# Nanobody mutations against a Streptomyces helix-turn-helix protein

The target was a helix-turn-helix domain-containing protein from Streptomyces.

Target sequence: MPQTITDTAAAALYFHVAPTTVRSWIKRGHVEHHGHDRRGRALVDLHEIRDYLHTRQAARQESERTG

Starting nanobody, numbered sequentially along the chain: QVQLVESGGGLVQAGDSLRLSCAASGRTFSDYPMGWFRQALGKEREFVAVINGNGDLTYYTDSVKGRFTISRDNAKNTVYLQMNSLKPEDTAVYYCARDRHSEPHLHTGVEEYDYWGQGTQVTVSS

Modelled complex:
Amino acid sequence: MPQTITDTAAAALYFHVAPTTVRSWIKRGHVEHHGHDRRGRALVDLHEIRDYLHTRQAARQESERTG
Amino acid sequence: QVQLVESGGGLVQAGDSLRLSCAASGRTFSDYPMGWFRQALGKEREFVAVINGNGDLTYYTDSVKGRFTISRDNAKNTVYLQMNSLKPEDTAVYYCARDRHSEPHLHTGVEEYDYWGQGTQVTVSS
Repeated sequence: MPQTITDTAAAALYFHVAPTTVRSWIKRGHVEHHGHDRRGRALVDLHEIRDYLHTRQAARQESERTG
Repeated sequence: QVQLVESGGGLVQAGDSLRLSCAASGRTFSDYPMGWFRQALGKEREFVAVINGNGDLTYYTDSVKGRFTISRDNAKNTVYLQMNSLKPEDTAVYYCARDRHSEPHLHTGVEEYDYWGQGTQVTVSS
């Protein structure tokens, strides 16, 4: 699968979230850690984050319908 | 226009090392990420390694991590692939490629690369 690899700060900008939010996704196991850049920031795959957010949004919509 | 020329391939034995070079022509070499891809006989071209424009971020396919090192010398318009502890499964034609985008992201998909070298054969015998 093709990947688009970037650091957590760049990923945060791309998805309009705080960098702490992206780091939390890694810590909680929602997205994989793909190593670190020279500054020690974790690397992530933008496609993996998009898939996680899509799945999370679908789960929220189902919960709202049943609630 | 950009031309890419690989060199340094050859026939070696398992456990040996090789260093591939890719000389790039044209301006703005340092603006673009550069990648190494490989194609074994009967298989699709696959990602090996990528380095960003200033050389401070690299990424590797899992099967080569710890064995291969990508680097670049922007003064010489050259990107390198140091291949250590070679295995028969590393046998392939190796291609140098330039990312079509001058952005900070590192792409592993062949479709993101607009200029390609002719390739250099690496053959690792057991």

Every structure and outcome here was computed, not measured in an assay.

## CDR2 and CDR3 around the target's Gln3 and Asp37

The first variant put histidine in place of Tyr59, a CDR2 residue that hydrogen-bonded to the target's Gln3 and His34 and lay against both, plus Ile5. According to the prediction, this made the binder worse at holding the target, so the starting design remained the current lead. Histidine kept the Gln3 bond and Ile5 contact but lost His34, probably for lack of reach.

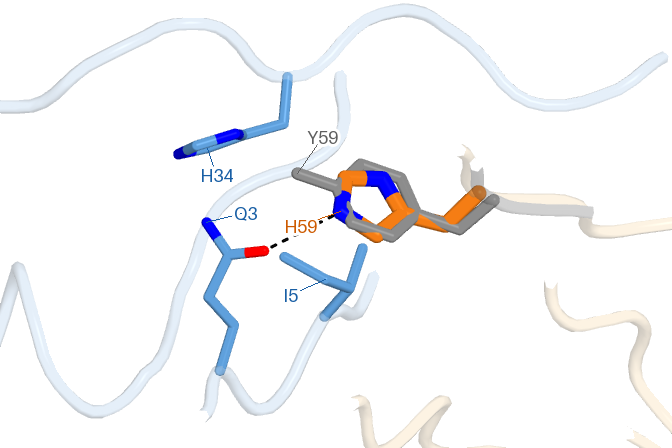
Histidine in place of Tyr59 near the target's Gln3, Ile5 and His34, with the old side chain gray, the new one orange and target residues blue. Only one of the repeated predictions is pictured each time, with dashes for its possible hydrogen bonds; a bond that most other predictions lack is treated as absent in the text.

Next came isoleucine in place of CDR2's Leu57, which rested against the target's Asp37 and Leu43. This binder was expected to bind about as avidly as the current lead and was not kept. Isoleucine met the same residues, suggesting that either greasy shape fit.

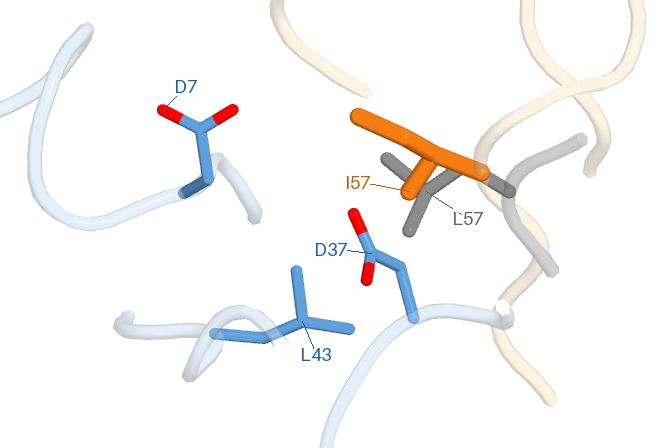
Isoleucine in place of Leu57, with the target's Asp7, Asp37 and Leu43.

In CDR3, asparagine went in place of Thr108, which nestled against the target's Gln3 and hydrogen-bonded to its backbone through both main chain and side chain. Predicted binding was weaker, and threonine stayed. Asparagine preserved those bonds, added another to Gln3 and reached the target's Pro2, but the binder's Tyr59 stopped resting against Gln3. Perhaps the larger side chain unsettled its neighbour.

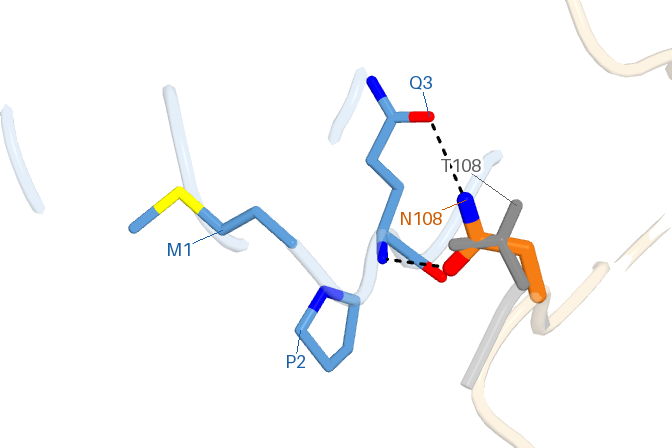
Asparagine in place of Thr108, with the target's Met1, Pro2 and Gln3.

Leucine in place of Tyr59 changed the ring that bridged the target's Gln3, Ile5 and His34. The affinity forecast went down, and the mutation was dropped. Only the Ile5 contact survived, and the binder's Thr108 lost its snug fit against Gln3. Leucine's side chain cannot form hydrogen bonds, which likely mattered between two polar partners.

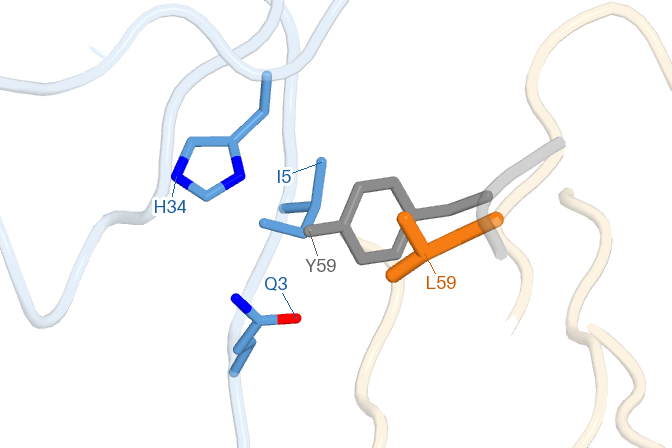
Leucine in place of Tyr59, with the target's Gln3, Ile5 and His34.

Asparagine in place of Tyr59 tested those same contacts with a small amide. The prediction made this binder far worse at holding the target, and tyrosine stayed. No reliable binding arrangement emerged to inspect. Taken with histidine and leucine, this suggested that the position needed length and a broad surface as well as polarity.

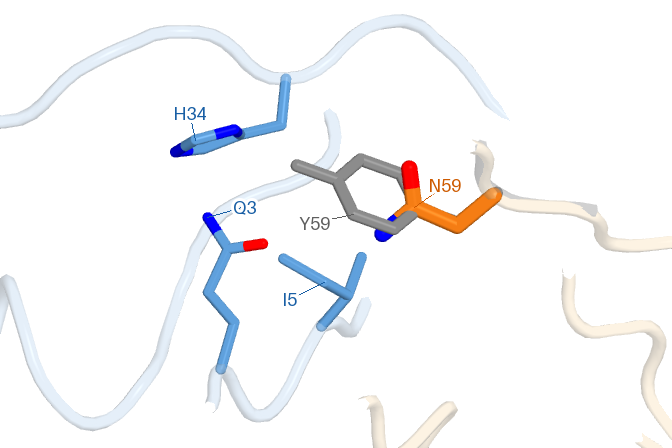
Asparagine in place of Tyr59, overlaid on the earlier design's pose, with the target's Gln3, Ile5 and His34.

## CDR3 along the target's N-terminal stretch

The next variant had tryptophan in place of Leu106, whose main chain hydrogen-bonded to that of Ile5 in a target strand. It was expected to bind far less avidly than the current lead and was discarded. The complex could not be modelled with confidence. One plausible reason is that the big indole kept the two backbones apart.

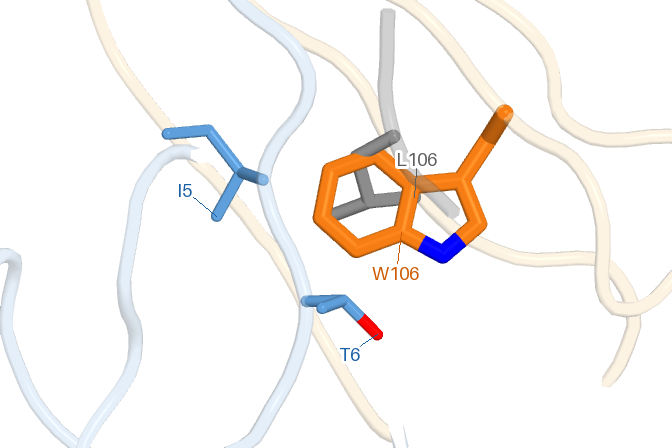
Tryptophan in place of Leu106, overlaid on the earlier design's pose, with the target's Ile5 and Thr6.

Methionine in place of Leu106 put a flexible chain at that same backbone link to the target's Ile5. Modelled binding was about the same, so leucine stayed. Methionine kept the bond and added side-chain contact with Ile5, while the binder's Leu57 lost the target's Leu43. Gain and loss may have cancelled.

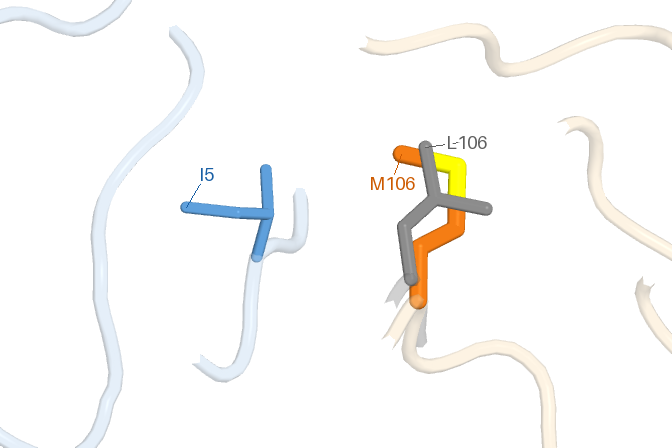
Methionine in place of Leu106, beside the target's Ile5.

Further along CDR3, alanine went in place of Glu111, which only grazed the target's Pro2. Predicted affinity was essentially flat, and the current lead stood. Alanine made no lasting contact, so the glutamate had probably contributed little.

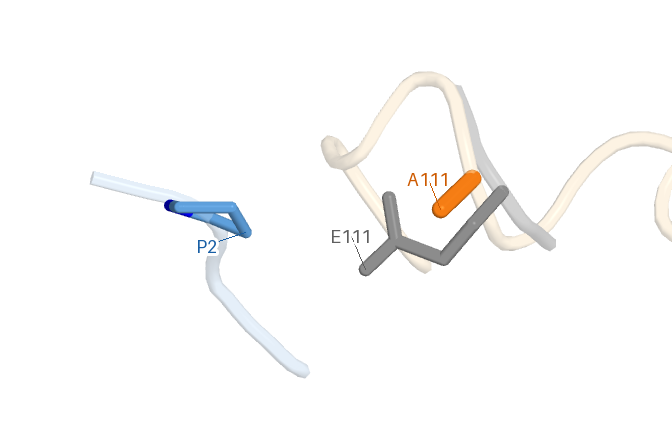
Alanine in place of Glu111, near the target's Pro2.

## The target's Arg38 loop and Thr4–Thr6 surface

In CDR2, tyrosine went in place of Asp56, which leaned against Arg38 in a target loop. By the prediction, the binder held on no better or worse, and aspartate stayed. Tyrosine merely brushed Arg38. Removing a negative charge beside arginine might seem costly, but this contact apparently carried little weight.

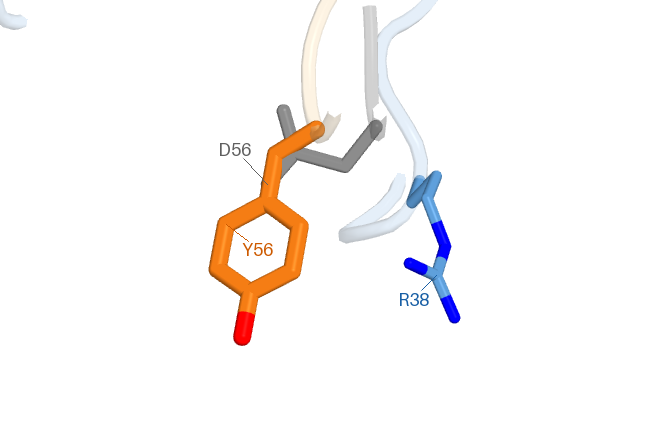
Tyrosine in place of Asp56, beside the target's Arg38.

Then came phenylalanine in place of CDR3's His105, which sat against the target's Thr4, Thr6 and Leu46 and hydrogen-bonded to Thr6. This variant was expected to bind more avidly and became the current lead. Phenylalanine gave up the hydrogen bond, kept all three packing partners and also reached the target's Tyr14. A nonpolar ring likely suited this patch of threonine methyl groups and hydrophobic helix residues better than imidazole did.

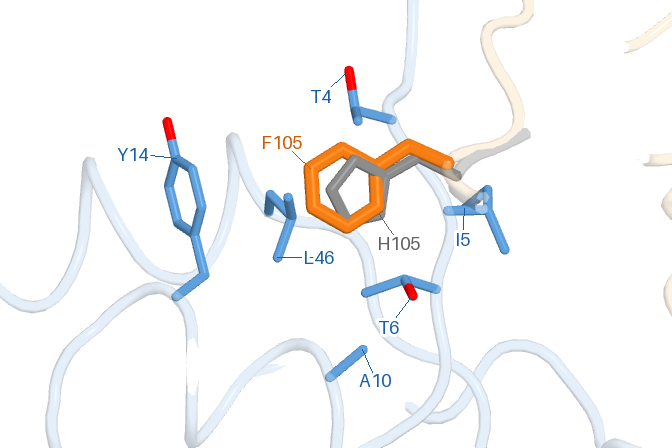
Phenylalanine in place of His105, with the target's Thr4, Ile5, Thr6, Ala10, Tyr14 and Leu46.

With Phe105 carried forward, tryptophan in place of Asp56 revisited the contact with the target's Arg38. Computed binding was about the same, and the mutation was left out. The indole lay against the target's Arg38 and Arg39. Aromatic rings can stack with arginine, but that may be worth little on a loop that is probably exposed.

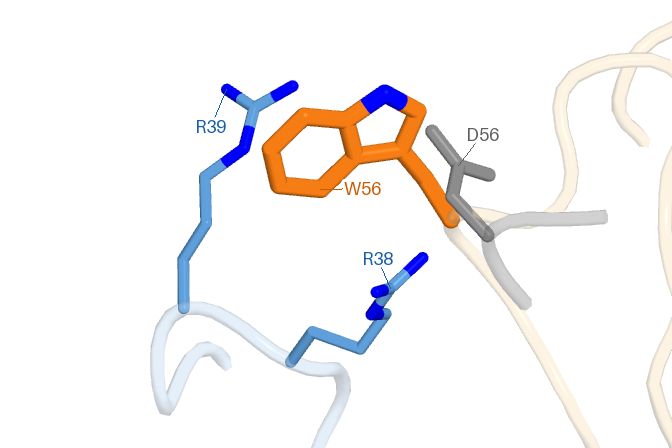
Tryptophan in place of Asp56, with the target's Arg38 and Arg39.

Isoleucine in place of Thr108 altered the residue that bonded twice over to the backbone of the target's Gln3. Predicted affinity fell steeply, so threonine stayed. No dependable pose was found. Isoleucine branches like threonine but is larger and lacks the hydroxyl. Since asparagine had also fallen short, the site seemed to need both compactness and hydrogen bonding.

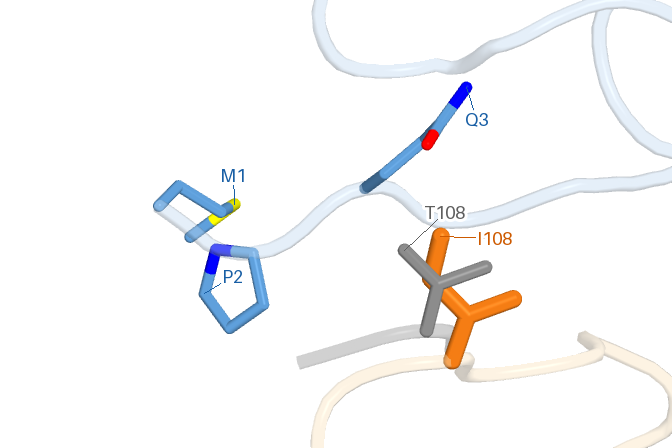
Isoleucine in place of Thr108, with the target's Met1, Pro2 and Gln3.

## The CDR2 edge and the target's Ile5 strand

Leucine went in place of CDR2's Thr58, which scarcely reached the target's Leu43. The prediction left the binder's hold roughly unchanged, and the current lead stood. Leucine's contact was just as faint, and the binder's Leu57 slipped off Leu43. Position 58 seemed too peripheral for added hydrophobicity to count.

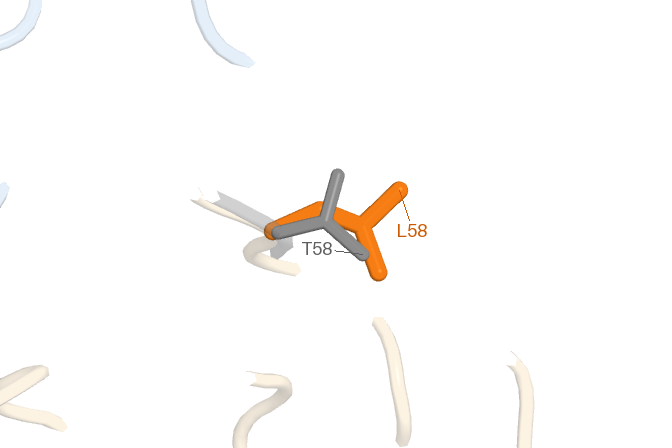
Leucine in place of Thr58, with no target residue near enough to be drawn.

Phenylalanine in place of Leu106 returned to the backbone pairing with the target's Ile5. This binder was expected to bind far less avidly than the current lead and was dropped. The bond persisted and the ring touched Ile5, while the binder's Leu57 lost the target's Leu43. Methionine had shown the same pattern harmlessly, so the contacts did not explain the drop. As with tryptophan, rigid bulk was a possible cause.

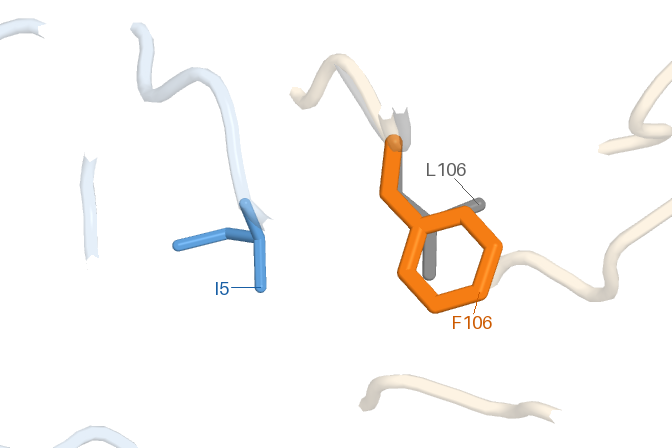
Phenylalanine in place of Leu106, beside the target's Ile5.

Valine in place of Leu106 put a shorter, branched side chain at that link to the target's Ile5. Modelled binding was stronger, and this variant, retaining Phe105, became the current lead. Valine kept the backbone bond and fitted against Ile5. The binder's Asp56 gained a backbone hydrogen bond with the target's Arg38, and Leu57 reached the target's Thr6, though Tyr59 no longer lay against the target's His34. Valine favors strand geometry, and its small size may have let CDR2 settle closer.

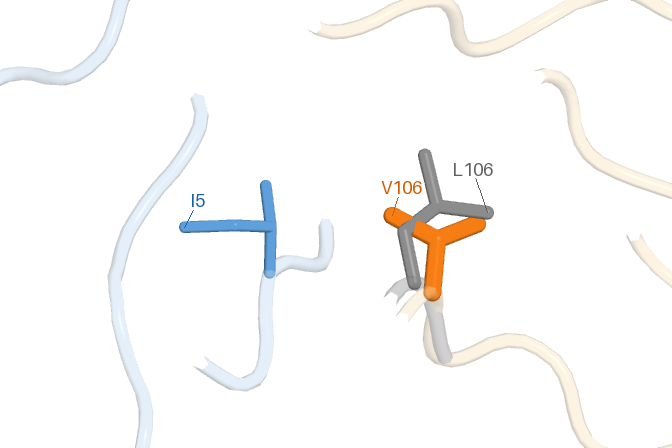
Valine in place of Leu106, beside the target's Ile5.

On that background, tyrosine went in place of Thr58, with its marginal contact to the target's Leu43. The affinity forecast stayed about level, and threonine was retained. The ring met the target's Arg38, and the binder's Tyr59 settled back against the target's His34. Again, extra contact near the arginine loop seemed to buy little.

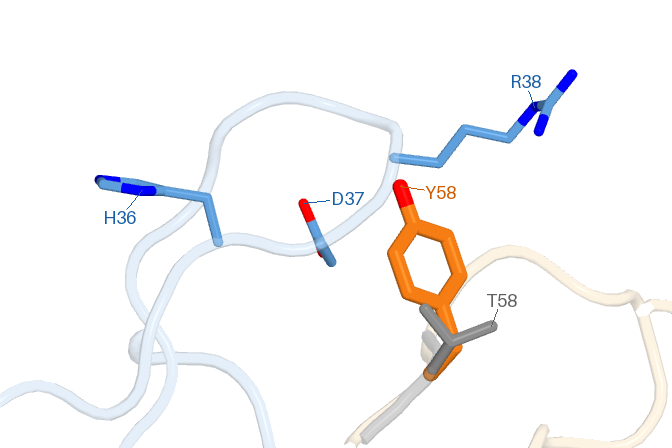
Tyrosine in place of Thr58, with the target's His36, Asp37 and Arg38.

Serine went in place of CDR2's Gly55, whose backbone hydrogen-bonded to the target's Arg38. According to the prediction, the binder held on about equally well, so glycine stayed. Serine only skimmed Arg38, while the binder's Tyr59 regained its close fit with the target's His34. The lost bond was perhaps minor, or offset by that gain.

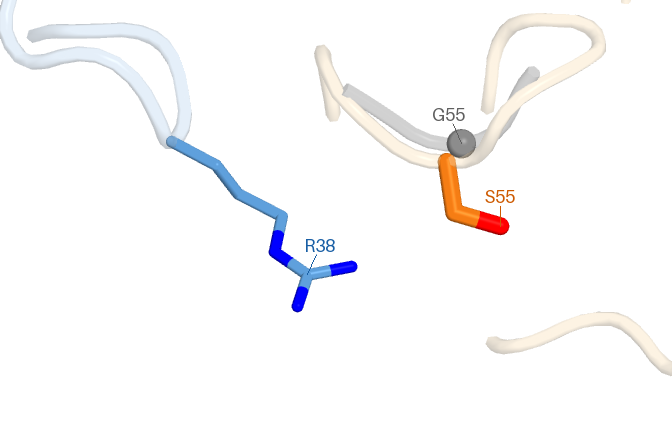
Serine in place of Gly55, beside the target's Arg38.

## The whole interface

The best design overall carried phenylalanine in place of His105 and valine in place of Leu106. It was predicted to bind far better than the start, with moderate confidence in the modelled interface.

Final sequence: QVQLVESGGGLVQAGDSLRLSCAASGRTFSDYPMGWFRQALGKEREFVAVINGNGDLTYYTDSVKGRFTISRDNAKNTVYLQMNSLKPEDTAVYYCARDRHSEPFVHTGVEEYDYWGQGTQVTVSS

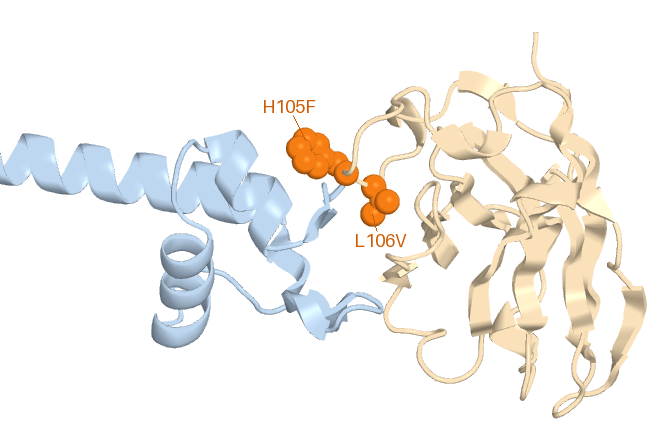
The final complex, with the target pale blue, the binder pale orange, and the changed side chains, Phe105 and Val106, as orange spheres.

The predictions favored a binder that gripped the target's N-terminal stretch, with backbone bonds from Val106 to the target's Ile5 and from Thr108 to its Gln3. Binder position 106 did best with a small branched hydrophobe, and 108 with compact, hydroxyl-bearing threonine. Position 105 favored a nonpolar ring against the target's Thr4, Thr6, Tyr14 and Leu46. Position 59 favored tyrosine, covering the target's Ile5 while hydrogen-bonding to its Gln3 and His34.

Binder position 57 accepted leucine or isoleucine. The mutations tried at 55, 56, 58 and 111 mattered little, although Asp56 formed a salt bridge with the target's Arg39 in the final model. The changes to avoid, going by the predictions, were aromatic rings at 106, larger side chains at 108 and shorter replacements for Tyr59.